# Shaping a nanobody against a DUF4287 domain protein

The target is a DUF4287 domain-containing protein from the Bacteroidota/Chlorobiota group: MSFQAYLDNIKAKTGKTPEDFQKLAEAKGLLEKGALKPTTKAGDIVQWLKEDFELGHGHAMAIYAWFKGKRE

The starting binder is a nanobody: EVQLVESGGGLVQPGGSLRLSCAASGFTISRYDFAWFRQAPGKEREGVSGIEVSSGSTYYADSVKGRFTISSDNAKNTVYLQMNSLRPEDTAVYYCARPVPGLPGWGNELYVSYWGKGTLVTVSS

Structure prediction before any mutation:
Amino acid sequence: MSFQAYLDNIKAKTGKTPEDFQKLAEAKGLLEKGALKPTTKAGDIVQWLKEDFELGHGHAMAIYAWFKGKRE
Amino acid sequence: EVQLVESGGGLVQPGGSLRLSCAASGFTISRYDFAWFRQAPGKEREGVSGIEVSSGSTYYADSVKGRFTISSDNAKNTVYLQMNSLRPEDTAVYYCARPVPGLPGWGNELYVSYWGKGTLVTVSS
């Protein structure tokens, strides 16, 4: 499954874009000034997205990759 | 699986009352916040009311203050919206919502984690 396909599936399930999740992550204190805080691990993002949005591991890792700068 | 199922919508005359219910399943409501949103035909969905179940704190849009009351019942795992003195402009599909924990989601769809399917309220003479 391509990176864009993960993002499309996430939008279909949650109604949210990666930019929306970035804003949510800022509001939750997981990002600071557009970047992951040094203390925020991939597992923290995966657990948050699983609990609050029922995203599976692969889909949650796609959002984590977006936070790390992935766009393709 | 988290589910929110709204009920209690229907047709009511102006000045009438309805009580909406939001039955939660897949989790226990006691540690979560909830909100009611509504969407009238041709309009954007807007926040109506919110409740922090743990503290009992409640919030209302100005357009419904004094007429609508949000409440919860942990034993029934259910959130309610009592709507009194209904007006034609209250006609909308009403949605139950669970915000992202720790975010003020009752007035901002961005901060909503889960939505119900909605229940239609029509206020017409």

The site comprises target helix residues D20, K23, L24, A27, K28, W48, E51, D52 and F53, with K16 and E54 in loops. The binder meets it mostly through its CDR3 loop. Numbering is sequential along each chain, rather than by an antibody scheme.

Nothing here is measured: every structure and every effect on binding is a model's prediction. Each design is built on the running best, and its swaps carry forward only if it does better.

## Y111W

Q: Is Y111W something we'd regret ordering?

A: Probably; predicted binding gets worse. The binder's CDR3 tyrosine rests against target L24. Tryptophan keeps that contact and reaches A27, but neighbouring binder L110 loses its hold on L24. The larger ring may gain its contact at the leucine's expense.

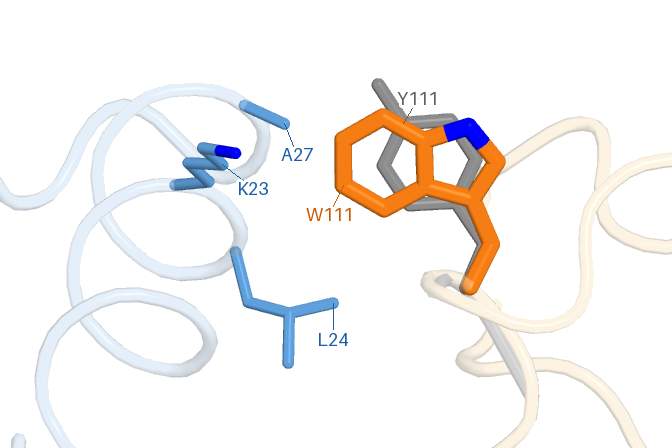
Y111W near target K23, L24 and A27, with the old side chain gray, the new one orange and target residues blue. These views use one predicted model apiece and draw its polar contacts as dashes; a bond that most other predictions lack is treated as absent in the text.

## S113A

Q: Would you tell me whether S113A binds more tightly or more loosely than the running best?

A: More tightly, the model predicts. The CDR3 serine hydrogen-bonds to the backbone of target D52, whereas alanine sits against target F53. A small nonpolar group beside an aromatic ring seems worth more here than the hydrogen bond. S113A joins the running best.

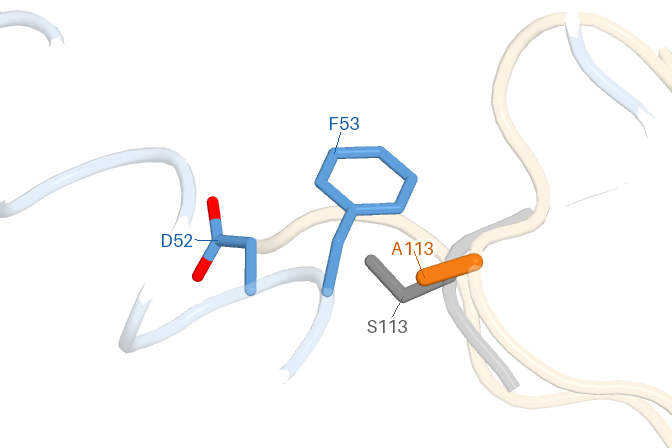
S113A with target D52 and F53.

## L110E

Q: What does L110E do to the strength of the complex?

A: It greatly weakens the predicted complex, leaving no reliable binding arrangement. This CDR3 leucine makes a backbone hydrogen bond to target K16 and lies across D20, K23 and L24. Despite the nearby lysines, glutamate probably suffers from replacing a greasy surface with a negative charge close to D20.

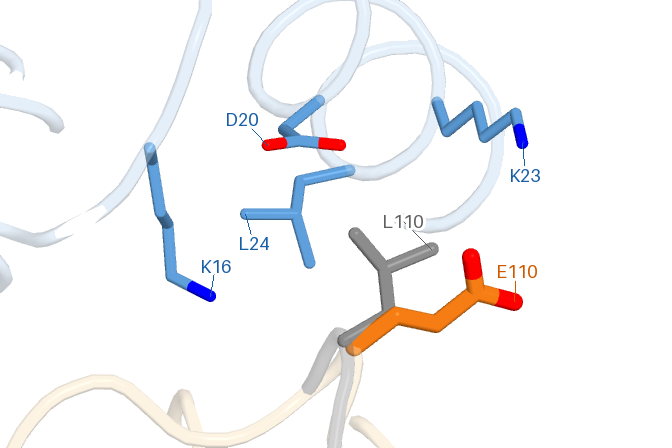
L110E with target K16, D20, K23 and L24.

## V100Q

Q: Does V100Q improve binding to the target?

A: No, predicted binding is far worse. The CDR3 valine nestles against target K28 and F53, and with glutamine the model cannot place the binder confidently. A lysine's hydrocarbon stem and a phenyl ring plausibly suit a compact hydrophobe better than a long polar amide.

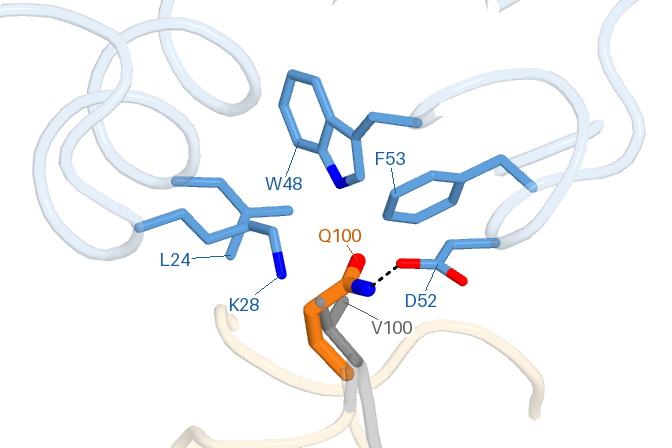
V100Q among target L24, K28, W48, D52 and F53.

## P104E

Q: Would we regret ordering P104E?

A: Probably; predicted binding falls sharply, and the docking becomes uncertain. This CDR3 proline has no lasting contact with the target, so contacts don't explain the loss. Proline restricts the backbone, and in this sequence it may help hold the loop's shape.

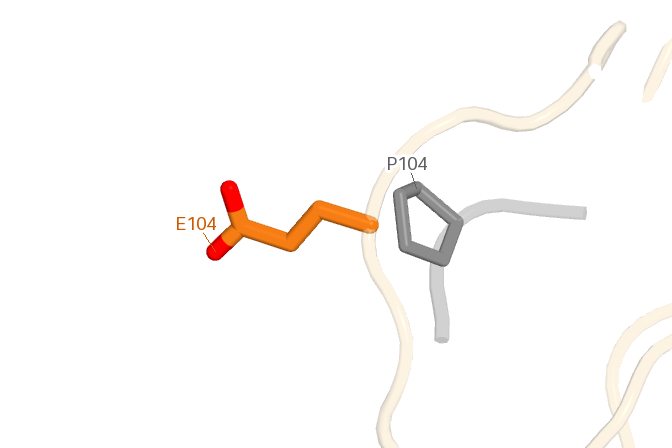
P104E, with no target residue close enough to draw.

## G102L

Q: Does G102L bind more tightly or more loosely than the running best?

A: Far more loosely, by prediction, with no dependable placement. The glycine makes no consistent target contact, but lies in CDR3 between binder P101 and L103, which both engage target K28. Glycine can adopt backbone angles that leucine strains to reach, and this stretch may need them.

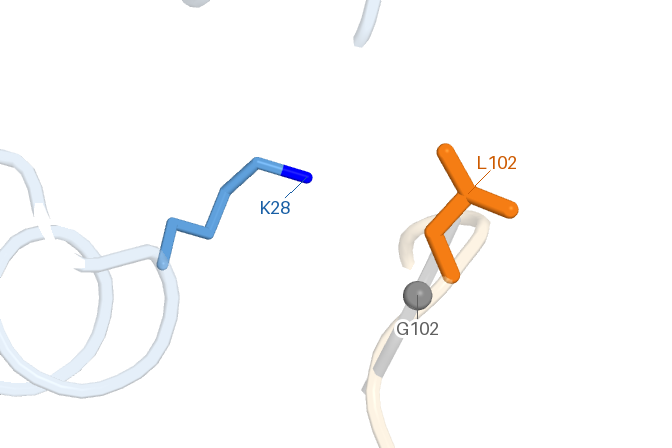
G102L beside target K28.

## L103F

Q: What does L103F do to the complex?

A: It is predicted to weaken it severely. The CDR3 leucine leans on target A27 and K28; with phenylalanine, the model settles on no convincing complex. Both side chains are hydrophobic, so the ring's bulk or flat shape is the likely problem.

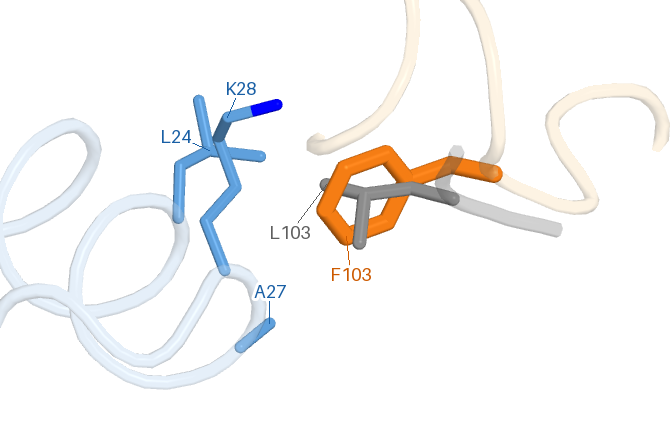
L103F with target L24, A27 and K28.

## V112G

Q: Does V112G improve binding?

A: No, predicted binding is much worse, and the binder's position is unresolved. This CDR3 valine hydrogen-bonds to target K16 through the backbone. Glycine has the same backbone atoms but far more freedom, suggesting that valine helps hold them in place.

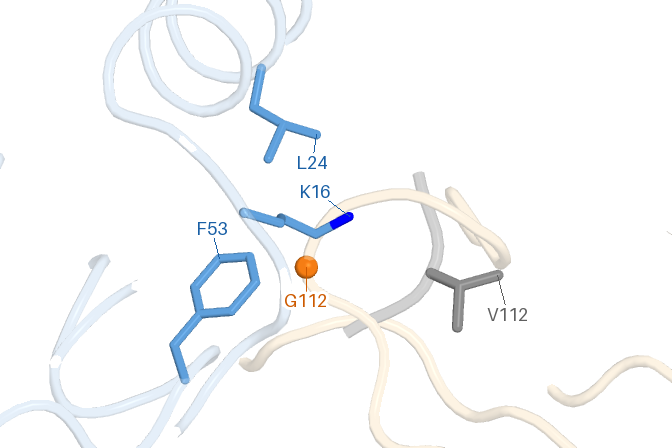
V112G laid onto the earlier design's pose, with target K16, L24 and F53.

## R98T

Q: Is R98T a swap we'd regret ordering?

A: Very likely; predicted binding drops steeply, with no trustworthy docking. The arginine, at the base of CDR3, only grazes target E51 and D52. Its positive charge may still complement that acidic patch, or it may brace the binder's loop; such light contacts cannot tell us which.

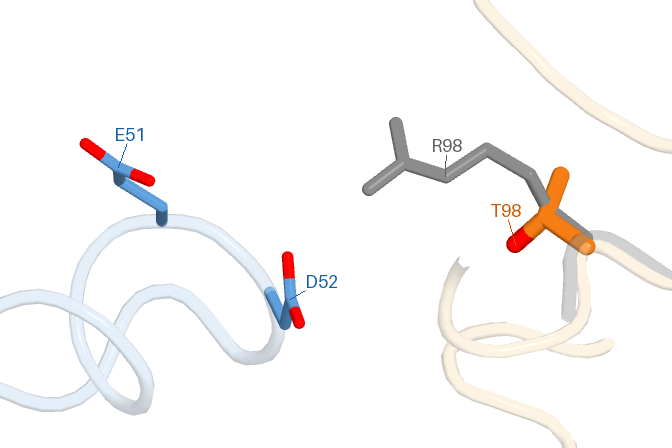
R98T laid onto the earlier design's pose, with target E51 and D52.

## L110D

Q: Is L110D a tighter or a looser binder than the running best?

A: Much looser, the model predicts, and again it finds no secure arrangement. Aspartate shares glutamate's charge and is shorter, so it seems equally ill suited to approaching target D20 or covering K23 and L24 as leucine does.

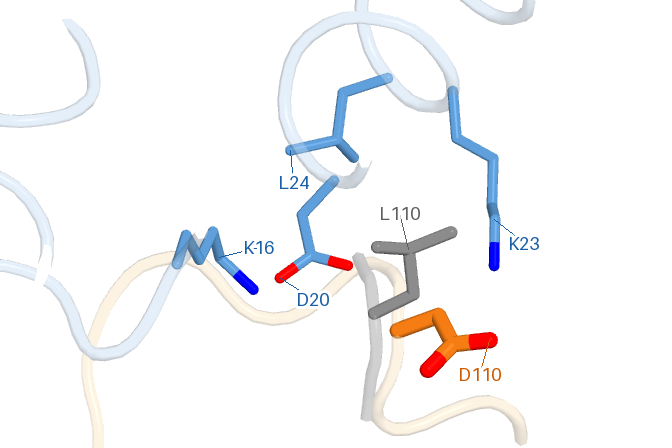
L110D with target K16, D20, K23 and L24.

## L110V

Q: What does L110V do to the strength of the complex?

A: It weakens it greatly in the prediction. Valine keeps the backbone bond to target K16 and the contact with D20, but loses K23 and L24, while binder P101 slips off target D52. Taken with the acidic swaps, this suggests that the position needs leucine's reach as well as its hydrophobicity.

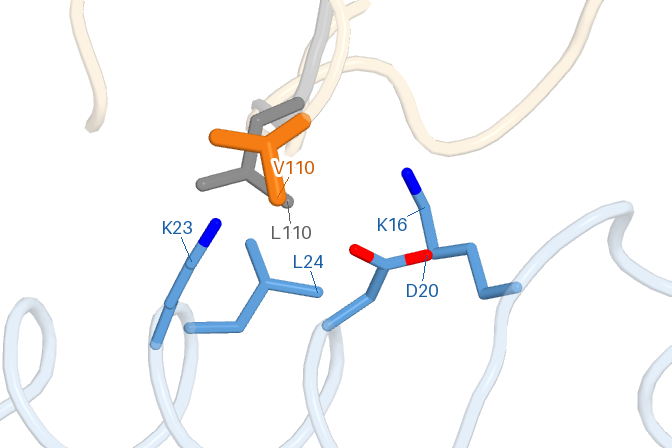
L110V with target K16, D20, K23 and L24.

## V100N

Q: Does V100N improve binding to the target?

A: No, it makes predicted binding far worse and leaves the docking in doubt. Asparagine is closer to valine in size than glutamine is, yet it too fares badly. That points to polarity as the trouble beside target K28 and F53.

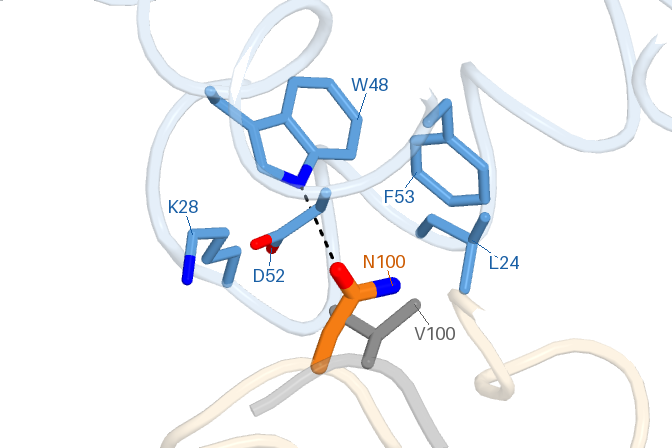
V100N among target L24, K28, W48, D52 and F53.

## L103Q

Q: Would ordering L103Q be a cause for regret?

A: Probably; expected binding is far poorer, with no well-defined complex. Glutamine puts a polar amide where leucine covers target A27 and K28. Since phenylalanine also does badly, this spot appears to want both a nonpolar surface and a leucine-like shape.

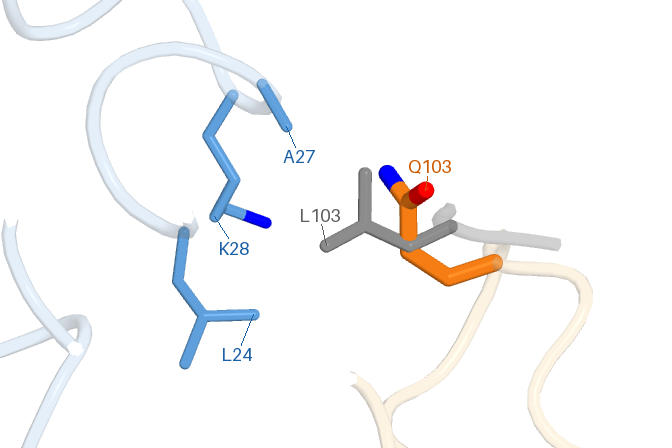
L103Q with target L24, A27 and K28.

## A113V

Q: Can you tell me whether A113V binds more tightly or more loosely than the running best?

A: Far more loosely, according to the model, which can no longer seat the binder reliably. Alanine touches target F53, and valine adds two methyl groups there. Serine and alanine are both accommodated, so space is probably limited.

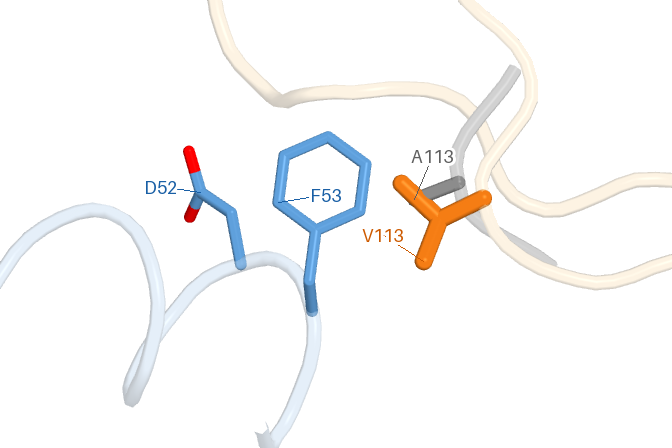
A113V with target D52 and F53.

## L110V, Y111R, A113E and Y114N

Q: What do L110V, Y111R, A113E and Y114N together do to the complex?

A: They weaken it drastically in the prediction, and no credible docking remains. These CDR3 swaps shorten L110 and put charges where Y111 meets target L24 and A27 and where A113 meets F53. They also remove the Y114 ring, which lies against target F53 and E54 and hydrogen-bonds to E54. L110V is damaging alone, so we cannot tell what the others contribute.

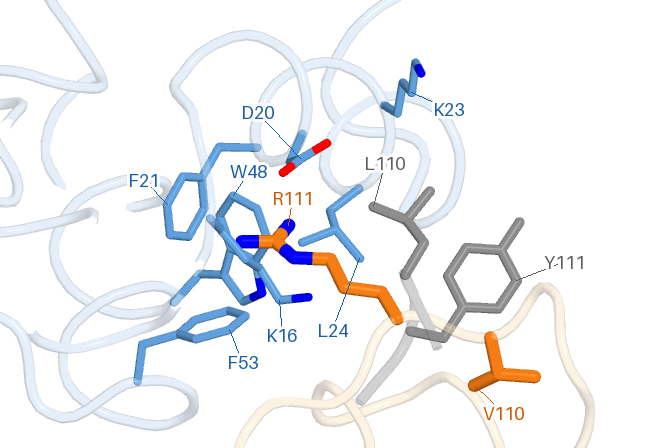
L110V and Y111R laid onto the earlier design's pose, near target K16, D20, K23, L24 and F53.

## Y32R, S57T, P101N and P104E

Q: Do Y32R, S57T, P101N and P104E together improve binding?

A: Yes, predicted binding improves, and all four join the running best. In CDR1, Y32 has no stable target contact, whereas R32 forms a salt bridge with target D52 and a hydrogen bond to the E51 backbone. In CDR3, N101 keeps proline's backbone bond to target K28 and trades packing against D52 for a backbone bond to it. Neither position 57, in CDR2, nor 104 holds a contact before or after.

Elsewhere, binder R98 gains a hydrogen bond to the D52 backbone, V100 gains contact with D52, and Y114 shifts its bond from the backbone of E54 to that of F53. The richer network around D52 is a plausible cause, but no single swap can take the credit. Notice that P104E, so costly alone, is tolerated in this company.

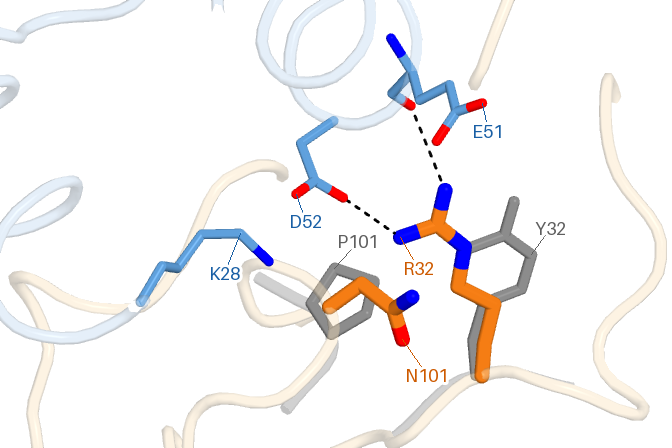
P101N and Y32R with target K28, E51 and D52.

## D33H

Q: Is D33H something we'd regret ordering?

A: No, it improves predicted binding and joins the running best. Neither side chain at this CDR1 position keeps in touch with the target, so contacts offer no explanation. Removing a negative charge beside binder R32 might ease the approach to the acidic patch.

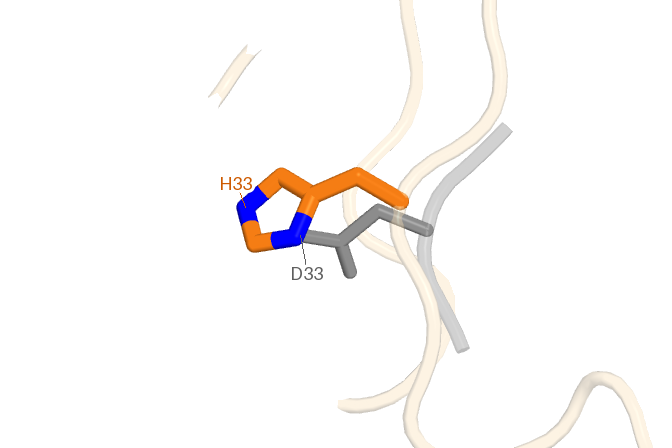
D33H, with no target residue close enough to draw.

## G102L on the updated binder

Q: Does G102L now bind more tightly or more loosely than the running best?

A: Far more loosely again, the model predicts, with the binder's placement uncertain. Glycine still has no regular target contact. The same result with different neighbours supports the idea that the loop needs its flexibility or small size.

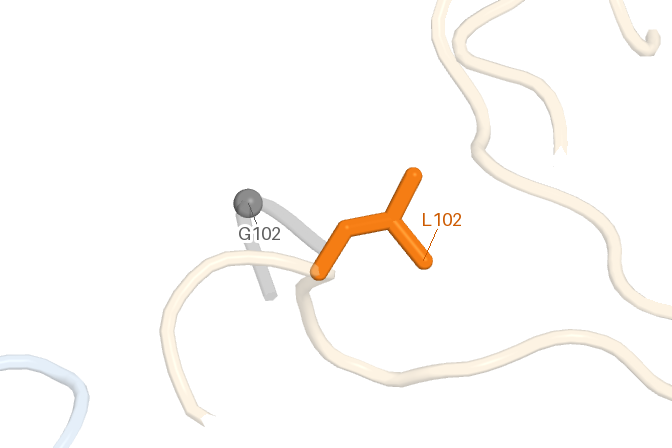
G102L laid onto the earlier design's pose, with no target residue close enough to draw.

## P99R

Q: What does P99R do to the strength of the complex?

A: Nothing notable is predicted, so the running best stays. Neither residue at this CDR3 position engages the target consistently. Binder R32 moves its salt bridge from target D52 to E54 and R98 gains one to E54, while V100 loses contact with L24 and K28. The gains and losses may cancel.

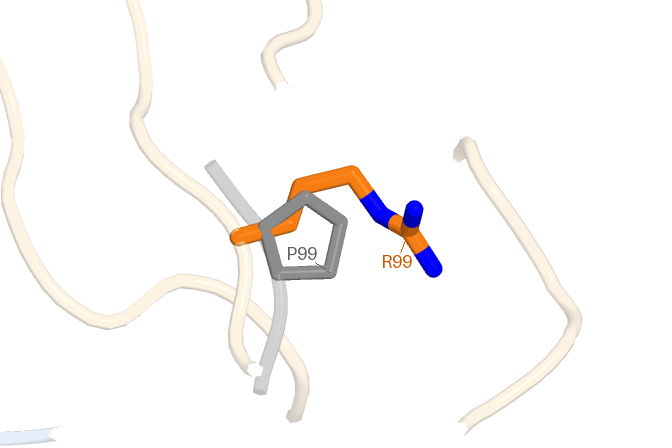
P99R, with no target residue close enough to draw.

## What this target wants

The best design carries Y32R, D33H, S57T, P101N, P104E and S113A. It is predicted to bind far better than the start, with a confidently modelled interface.

Its sequence is: EVQLVESGGGLVQPGGSLRLSCAASGFTISRRHFAWFRQAPGKEREGVSGIEVSSGTTYYADSVKGRFTISSDNAKNTVYLQMNSLRPEDTAVYYCARPVNGLEGWGNELYVAYWGKGTLVTVSS

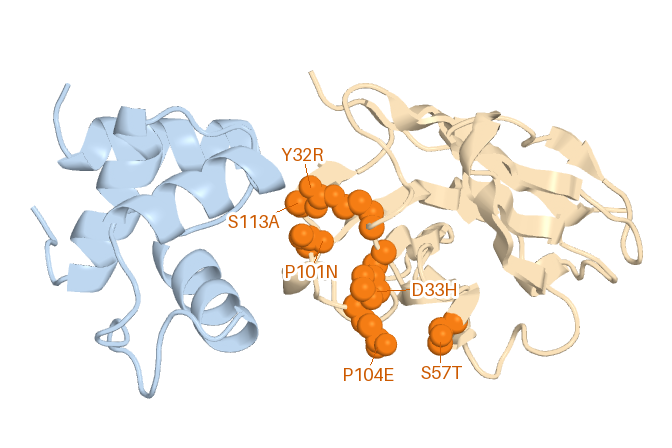
The whole final complex, with the target pale blue, the binder pale orange and side chains that differ from the start as orange spheres.

The predictions favor closely fitted nonpolar side chains in CDR3: valine at 100 against target L24, K28, D52 and F53, leucine at 103 against A27 and K28, and leucine at 110 across D20, K23 and L24. Position 111 does better with tyrosine than tryptophan, and 113 with a small alanine against F53. Binder Y114 also meets F53 and E54, though it is never changed alone.

Around the target's acidic E51, D52 and E54, the favored design keeps R98, has histidine rather than aspartate at 33, and includes R32 and N101, both tested only in combination. Backbone hydrogen bonds tie binder L110 and V112 to target K16, N101 to K28 and D52, and framework V2 to E54.

The predictions argue against polar amides at 100 or 103, acidic or shorter side chains at 110, and extra bulk at 103, 111 or 113. They also favor keeping G102 and V112, which probably shape the loop, and caution against P104E on its own.